# Nanobody replacements against an ArsC/Spx/MgsR family protein

The target is an ArsC/Spx/MgsR family protein from *Lactococcus petauri*.

Target sequence: MIKVYIRIGCTSCYNTIDWFEKYKIKIKIIDINDITKRDLITALSYTTNGTRDLVKQRNRVTNKSRNKLKLLNEMNFNEGLCYLKSNTDILRSPIVLDKEKIVVGYNRDELRMFLSPEYKKCIIH

Starting nanobody, numbered sequentially along the chain: QVQLVESGGGLVQAEGSLRLSCLVSGDTSNIFAMGWYRQAPGKQREFVARIYLDGVTTYADSVRGRFTISKDNSKKTLYLQMGSLQPEDTAVYYCRLINSLSYWGQGTQVTVSS

A model of the two together, with the target as the first chain:
Amino acid sequence: MIKVYIRIGCTSCYNTIDWFEKYKIKIKIIDINDITKRDLITALSYTTNGTRDLVKQRNRVTNKSRNKLKLLNEMNFNEGLCYLKSNTDILRSPIVLDKEKIVVGYNRDELRMFLSPEYKKCIIH
Amino acid sequence: QVQLVESGGGLVQAEGSLRLSCLVSGDTSNIFAMGWYRQAPGKQREFVARIYLDGVTTYADSVRGRFTISKDNSKKTLYLQMGSLQPEDTAVYYCRLINSLSYWGQGTQVTVSS
Repeated sequence: MIKVYIRIGCTSCYNTIDWFEKYKIKIKIIDINDITKRDLITALSYTTNGTRDLVKQRNRVTNKSRNKLKLLNEMNFNEGLCYLKSNTDILRSPIVLDKEKIVVGYNRDELRMFLSPEYKKCIIH
Repeated sequence: QVQLVESGGGLVQAEGSLRLSCLVSGDTSNIFAMGWYRQAPGKQREFVARIYLDGVTTYADSVRGRFTISKDNSKKTLYLQMGSLQPEDTAVYYCRLINSLSYWGQGTQVTVSS
């Protein structure tokens, strides 16, 4: 099951949902503030750069969020994970997650992976 | 627990109009969006229209410009105004309330005669 974690007011989130609907791909839409610790761990396992791939850039956020990003950089893995779960406002959106891949933000090139024959072969098995 | 009851379906001639309603009852906390889907005989269910909590709307290409989704929060009712109806719009129309659980109505039949 493809999970799409979204935020209300997020144009990239709406564009991503519209993309999946256009291609008739079944998704589960979830409020990003309801992201589980287990799904955060799974998402991090698919990233190249860990938490940096999941959080907003420092120069694109409020001063309050910027301070949260600074604190995160000083934390170990377990501290950072708990901090993210309690501070979901600093997560990027959308986060698209399935059992094999992650897509962060609206990225049509990466989303096309859900159209590939290899993806459909994995579902069969 | 949430219940969705569609109404307003029926038989209409081509180029006609119809307004569907969906009454929402129960616990509606944490809703992101509400929408309409349809299923024609022998086909898979397809997206028609969605309205998000912030009022942003989106439509399938096949209905854009002909259908209008709206809601009345005070009446807890979702609407679909369907104009310029064609035989290809014949389907069972389902209301959907979207949160982490996703709820569906039982559907209302729309039949467009030529």

Every structure and binding effect described here is computed, not measured.

## CDR2 and the target helix

The template, meaning the best design so far, is initially the starting nanobody. Its Arg50 forms salt bridges with target Asp18 and Glu21, and its Thr58 hydrogen-bonds to that aspartate. What follows from tyrosine in place of Arg50 and isoleucine in place of Thr58?

Result: The candidate is a much poorer predicted binder, with no reliable placement. Removing a positive charge and a polar contact probably leaves the acidic helix face poorly matched.

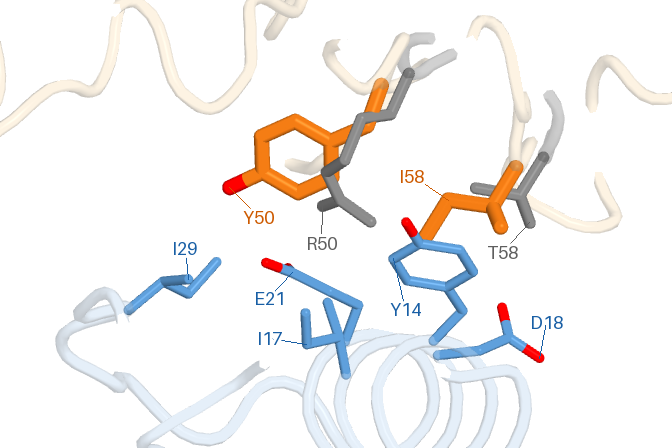
Tyr50 and Ile58 near target Asp18 and Glu21, with old side chains gray, new ones orange and target residues blue. Only one of the repeated predictions is pictured each time, with dashes for its possible hydrogen bonds; the discussion ignores those that don't recur across predictions.

Nanobody Tyr52 rests against target Tyr14 and Ile17, while Ser100 grazes target Lys28 and Ile29. How does phenylalanine in place of Tyr52 fare, with tyrosine in place of Ser100?

Result: The pair is predicted to be very damaging, and the binding geometry is uncertain. A smaller side chain at 52 or crowding at 100 could be responsible.

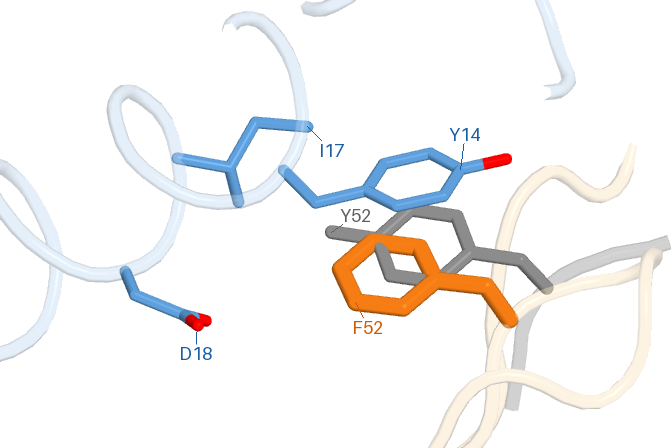
Phenylalanine in place of Tyr52, near target Tyr14 and Ile17.

What if phenylalanine in place of Tyr52 comes instead with lysine in place of Thr58, the neighbor of target Asp18?

Result: This candidate is predicted to bind far more weakly and finds no dependable position. Lysine complements aspartate in charge but may be too long here; Phe52 also remains a suspect.

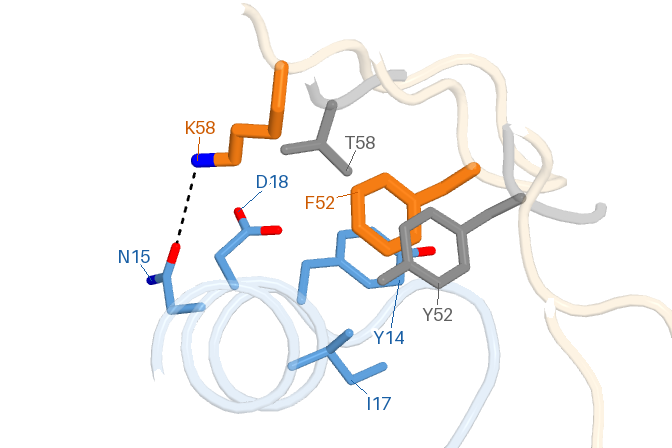
Phe52 and Lys58 near target Tyr14, Ile17 and Asp18.

## The target strands and neighboring helix

In CDR1, Phe32 lies against target Ile6, Ile8, Ile29, Ile30 and Asp31. What comes of aspartate in place of Phe32, with asparagine in place of Thr58 beside target Asp18?

Result: A much poorer predicted binder emerges, without a trustworthy arrangement. A carboxylate probably suits neither the isoleucines nor the target's aspartate, though Asn58 may contribute.

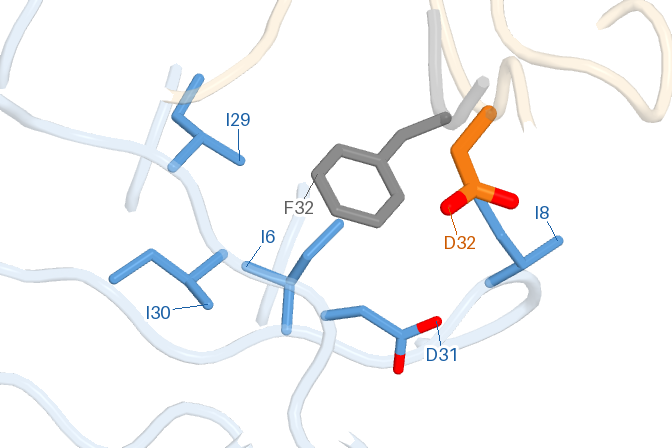
Aspartate in place of Phe32, laid onto the template's pose near target Ile6, Ile8 and Asp31.

Nanobody Ile98 touches target Ile29. How does valine in place of Ile98 do, alongside isoleucine in place of Thr58, the partner of target Asp18?

Result: These replacements are predicted to be severely damaging, leaving the placement unresolved. Valine shortens a hydrophobic contact, and Ile58 would put a nonpolar group beside a charge; either could matter.

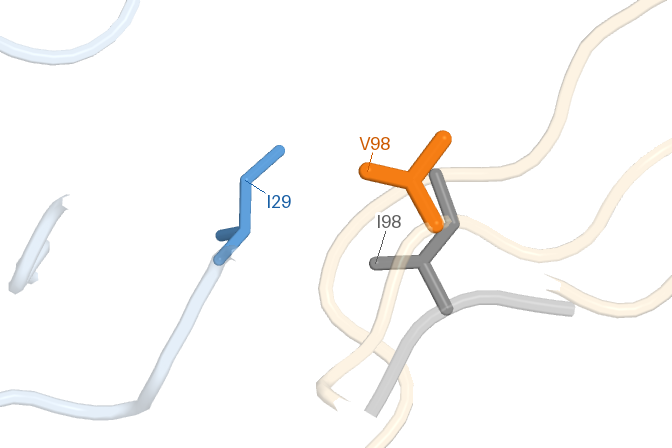
Valine in place of Ile98, near target Ile29.

Consider leucine in place of both Arg50, which pairs with target Asp18 and Glu21, and Ile98, next to target Ile29. What is the effect?

Result: The candidate is predicted to bind much more weakly, with no convincing complex. Leucine cannot form salt bridges, making position 50 the likelier cause.

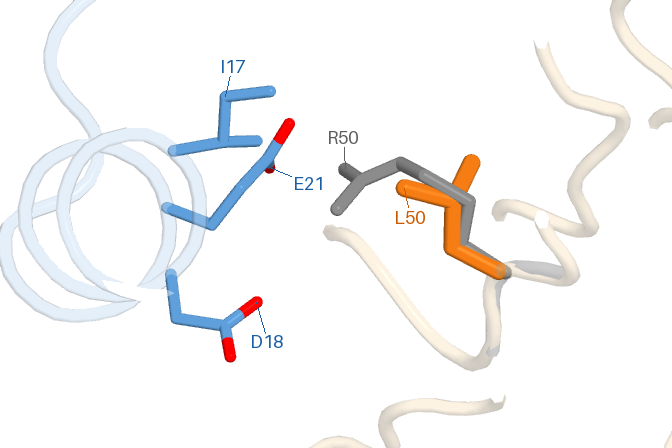
Leucine in place of Arg50, laid onto the template's pose near target Asp18 and Glu21.

Nanobody Tyr52 contacts target Tyr14 and Ile17, whereas Leu101 has no lasting partner. What about tryptophan in place of Tyr52 and glutamate in place of Leu101?

Result: This is a far better predicted binder and becomes the template. Trp52 keeps the old contacts and reaches target Ile6, so its larger ring plausibly fills hydrophobic space between helix and strand. Glu101 forms no persistent contact, and its share is unknown. Nanobody Ile98 eases off target Ile29, and Arg50 lies less closely against target Glu21 while keeping its salt bridges.

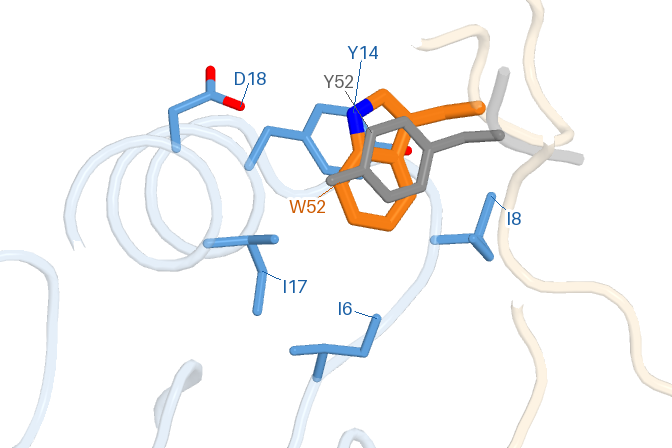
Tryptophan in place of Tyr52, near target Ile6, Tyr14 and Ile17.

The template's Arg96 forms a salt bridge with target Glu21, and Ser100 skims target Lys28 and Ile29. What happens with glycine in place of Arg96 and threonine in place of Ser100?

Result: The candidate is predicted to bind more weakly. Thr100 meets target Ile27 and Lys28, and nanobody Ile98 regains target Ile29, but these gains apparently cannot offset the loss of the arginine.

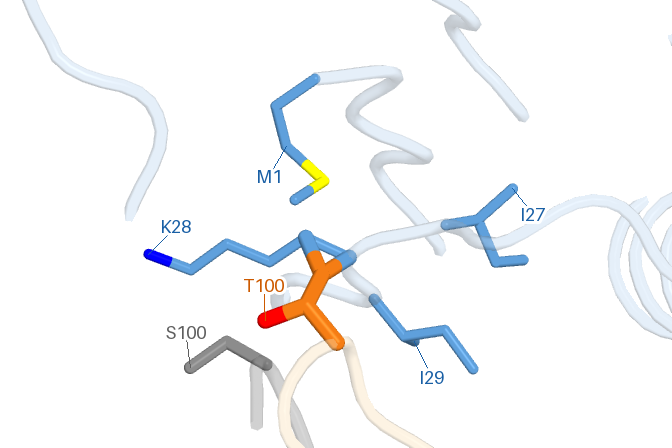
Threonine in place of Ser100 near target Ile27 and Lys28, with the old binder laid onto the new pose.

Nanobody Trp52 spans target Ile6, Tyr14 and Ile17, and Leu53 touches target Ile8. How do alanine in place of Trp52 and proline in place of Leu53 perform?

Result: They give a poorer predicted binder, in a shifted position. Pro53 retains target Ile8, but Ala52 only brushes that residue and target Tyr14. Nanobody Phe32 and Ala33 pick up target Tyr14, while framework Tyr37 and Phe47 leave target Glu21, Tyr37 bonding to target Asp18 instead. The large ring probably helps fix the orientation.

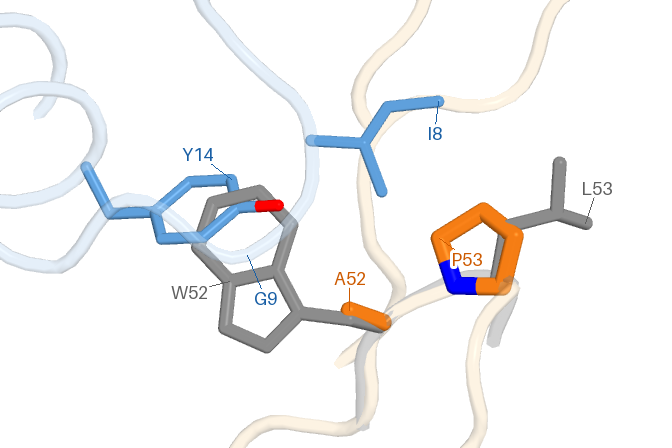
Ala52 and Pro53 near target Ile8 and Tyr14, with the old binder laid onto the new pose.

## CDR1 and the isoleucine patch

Nanobody Phe32 covers the target's isoleucine patch. Asp54 touches target Ile8 and hydrogen-bonds to target Tyr14 and the Gly9 backbone. What do tyrosine in place of Phe32 and glycine in place of Asp54 do?

Result: Together they are predicted to be highly damaging, and no placement is credible. Glycine removes the bonding side chain, while tyrosine brings a hydroxyl to a largely nonpolar surface; both may cost.

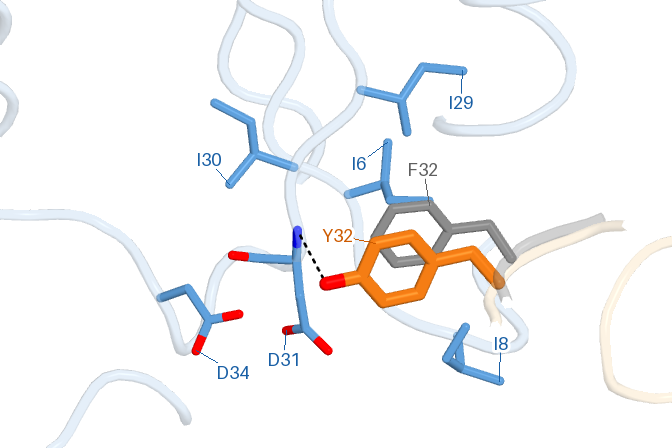
Tyrosine in place of Phe32, near target Ile6, Ile8 and Asp31.

Suppose tyrosine in place of Phe32, on that patch, accompanies valine in place of Asn99, which lightly touches target Ile29. What then?

Result: The candidate is a much poorer predicted binder. Tyr32 gains a hydrogen bond to the backbone of target Asp31 but loses target Ile8, while Val99 remains marginal. The new bond seemingly does not repay the disturbed hydrophobic fit.

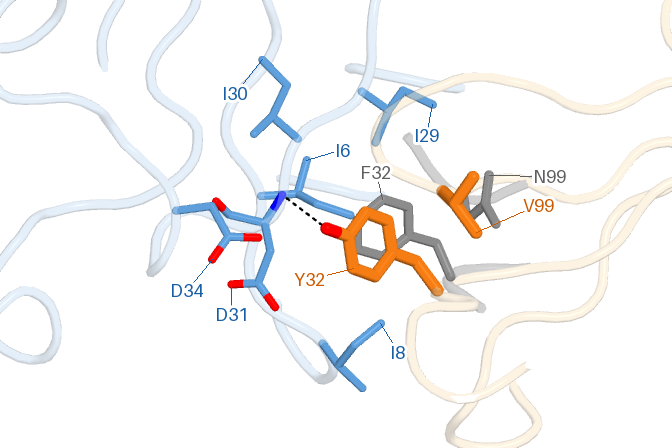
Tyr32 and Val99 near target Ile8, Ile29 and Asp31.

What is the effect of histidine in place of Phe32, against the same isoleucines, and isoleucine in place of Ser100, at the edge of target Lys28 and Ile29?

Result: The nanobody is predicted to bind far more weakly. His32 keeps target Ile6, Ile8 and Asp31 but loses Ile29 and Ile30, and Ile100 makes only glancing contacts. A smaller, more polar ring probably covers the patch less well.

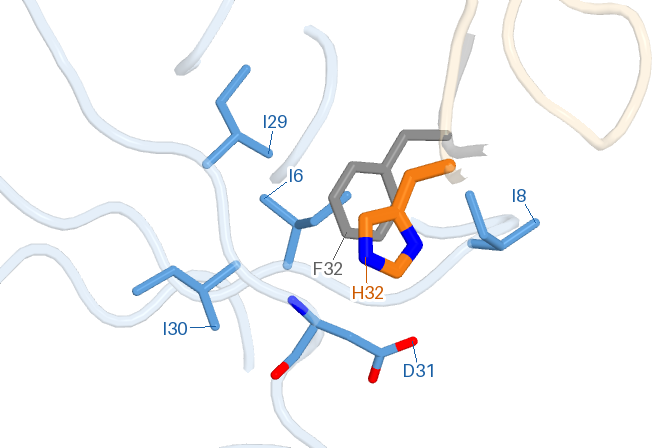
Histidine in place of Phe32, near target Ile6, Ile8, Ile29 and Ile30.

## CDR3, CDR1 and the strand edge

Nanobody Asn99 and Ser100 both graze target Ile29, the serine also skimming target Lys28. How do serine in place of Asn99 and threonine in place of Ser100 fare?

Result: The pair is predicted to be advantageous and is carried forward in the template. Ser99 stays peripheral, but Thr100 settles against target Lys28 and hydrogen-bonds to the backbone of target Ile29. Threonine's small, branched, polar side chain plausibly suits a strand edge, though neither replacement is tested alone.

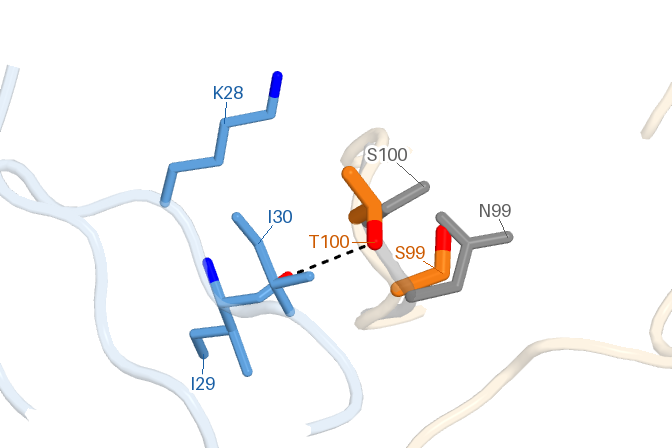
Ser99 and Thr100 near target Lys28 and Ile29.

Nanobody Ile98 now only brushes target Ile29, while Phe32 still covers the patch. What follows from tyrosine in place of Phe32 and glutamate in place of Ile98?

Result: This is a poorer predicted binder. Glu98 contacts target Ile29, but Tyr32 loses target Ile6 and Ile8. Nanobody Trp52 also leaves target Ile6, and Thr100 loses its hold on the strand, suggesting that these contacts depend on one another.

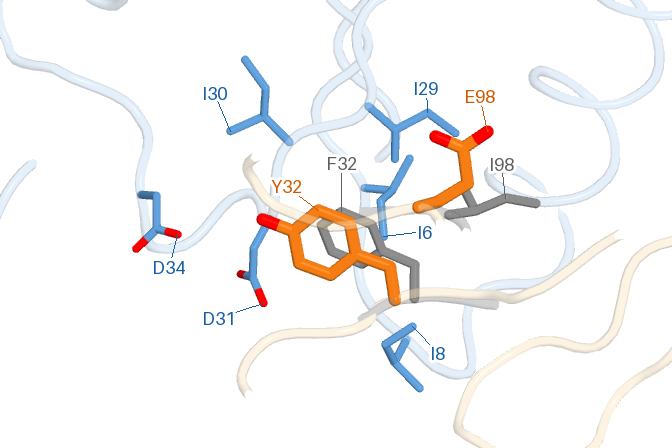
Tyr32 and Glu98 near target Ile6, Ile8 and Ile29.

What about aspartate in place of Phe32, on the isoleucines, with asparagine back in place of Ser99, beside target Ile29?

Result: The candidate is predicted to bind much more weakly and docks differently. Asp32 forms a salt bridge with target Lys120, and Asn99 lies by target Tyr46, Lys101, Ile102 and Met113. Earlier templates hold the usual site with Asn99, so losing phenylalanine is the likelier cause.

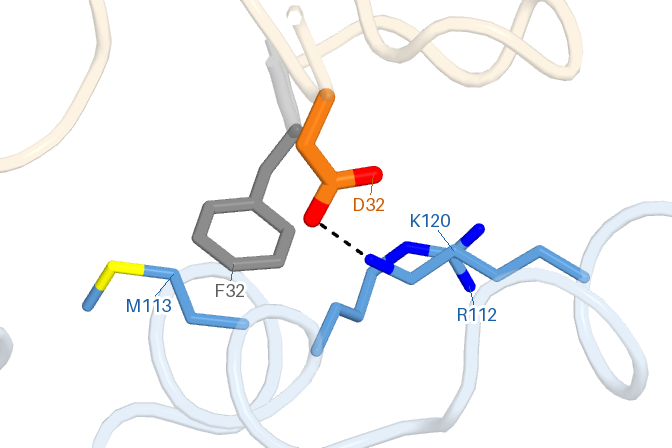
Aspartate in place of Phe32 near target Lys120, with the old binder laid onto the new pose.

Nanobody Thr100 holds target Lys28 and Ile29, and Phe32 the adjoining patch. How do arginine in place of Phe32 and leucine in place of Thr100 compare?

Result: They are predicted to be very damaging, with no dependable docking. Arginine probably mismatches the isoleucines, and leucine lacks threonine's hydroxyl.

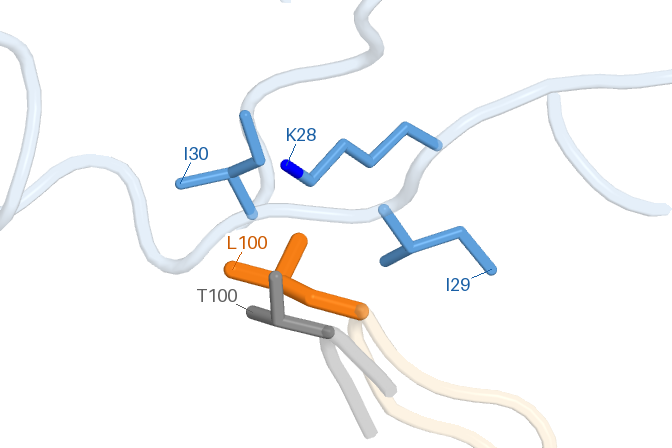
Leucine in place of Thr100, laid onto the template's pose near target Lys28 and Ile29.

## The rim and the helix face

Neither Ile31 nor Ser102 of the nanobody consistently touches the target. What comes of tyrosine in place of Ile31 and aspartate in place of Ser102?

Result: The candidate is predicted to bind more tightly and becomes the template. Neither new residue makes a lasting contact, and nanobody Thr58 loses its hydrogen bond to target Asp18, so the contacts do not explain the gain.

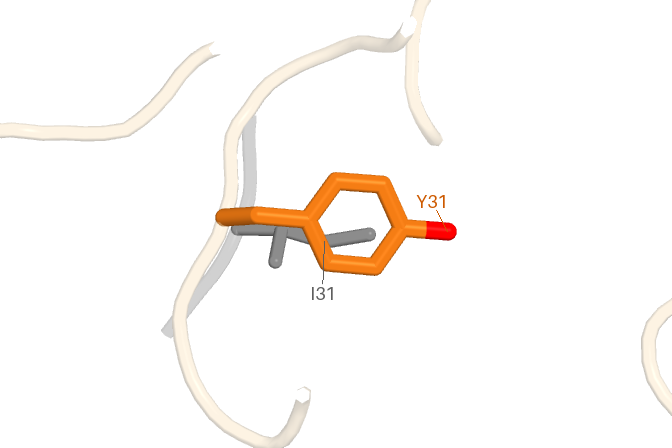
Tyrosine in place of Ile31, with no target residue close enough to draw.

Nanobody Arg50 still pairs with target Asp18 and Glu21, and Ser99 skims target Ile29. What happens with serine in place of Arg50 and threonine in place of Ser99?

Result: A much poorer predicted binder results, its position uncertain. Like tyrosine and leucine, serine lacks the positive charge that these acidic residues appear to need.

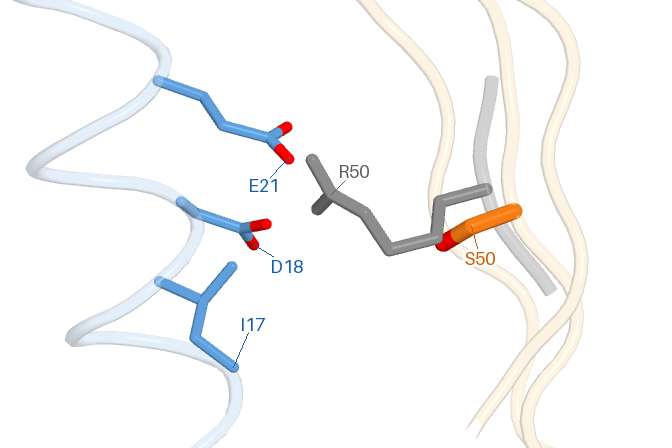
Serine in place of Arg50, near target Asp18 and Glu21.

## The whole interface

The best design carries Tyr31, Trp52, Ser99, Thr100, Glu101 and Asp102. It is a far better predicted binder than the starting nanobody, with a confidently modelled interface.

Final sequence: QVQLVESGGGLVQAEGSLRLSCLVSGDTSNYFAMGWYRQAPGKQREFVARIWLDGVTTYADSVRGRFTISKDNSKKTLYLQMGSLQPEDTAVYYCRLISTEDYWGQGTQVTVSS

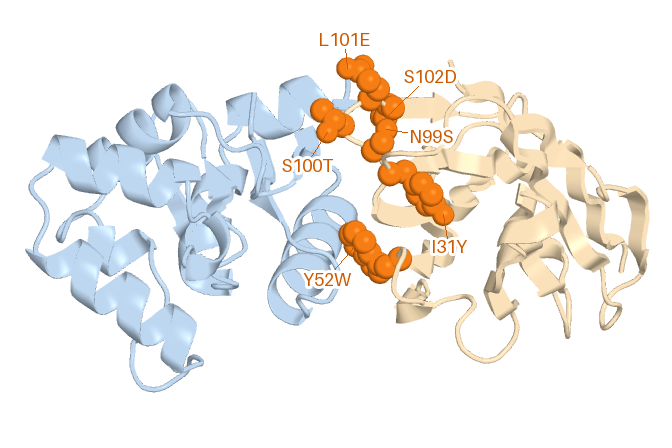
The final complex, with the target pale blue, the binder pale orange and side chains that differ from the start as orange spheres.

The predictions favor hydrophobic rings on the target's isoleucines: phenylalanine at nanobody position 32, and tryptophan at 52, reaching from target Ile6 to Tyr14 and Ile17. They favor arginines at 50 and 96 facing the acidic helix, where framework Tyr37 and Phe47 also meet target Glu21. Nanobody Asp54 supplies hydrogen bonds near target Gly9 and Tyr14, while small, polar threonines suit position 58 beside target Asp18 and position 100 at the strand edge.

Because replacements come in pairs, individual preferences remain inferences. The predictions argue against polar or charged residues at 32, even tyrosine, and against smaller side chains at 52, bulky ones at 100, or removal of either arginine.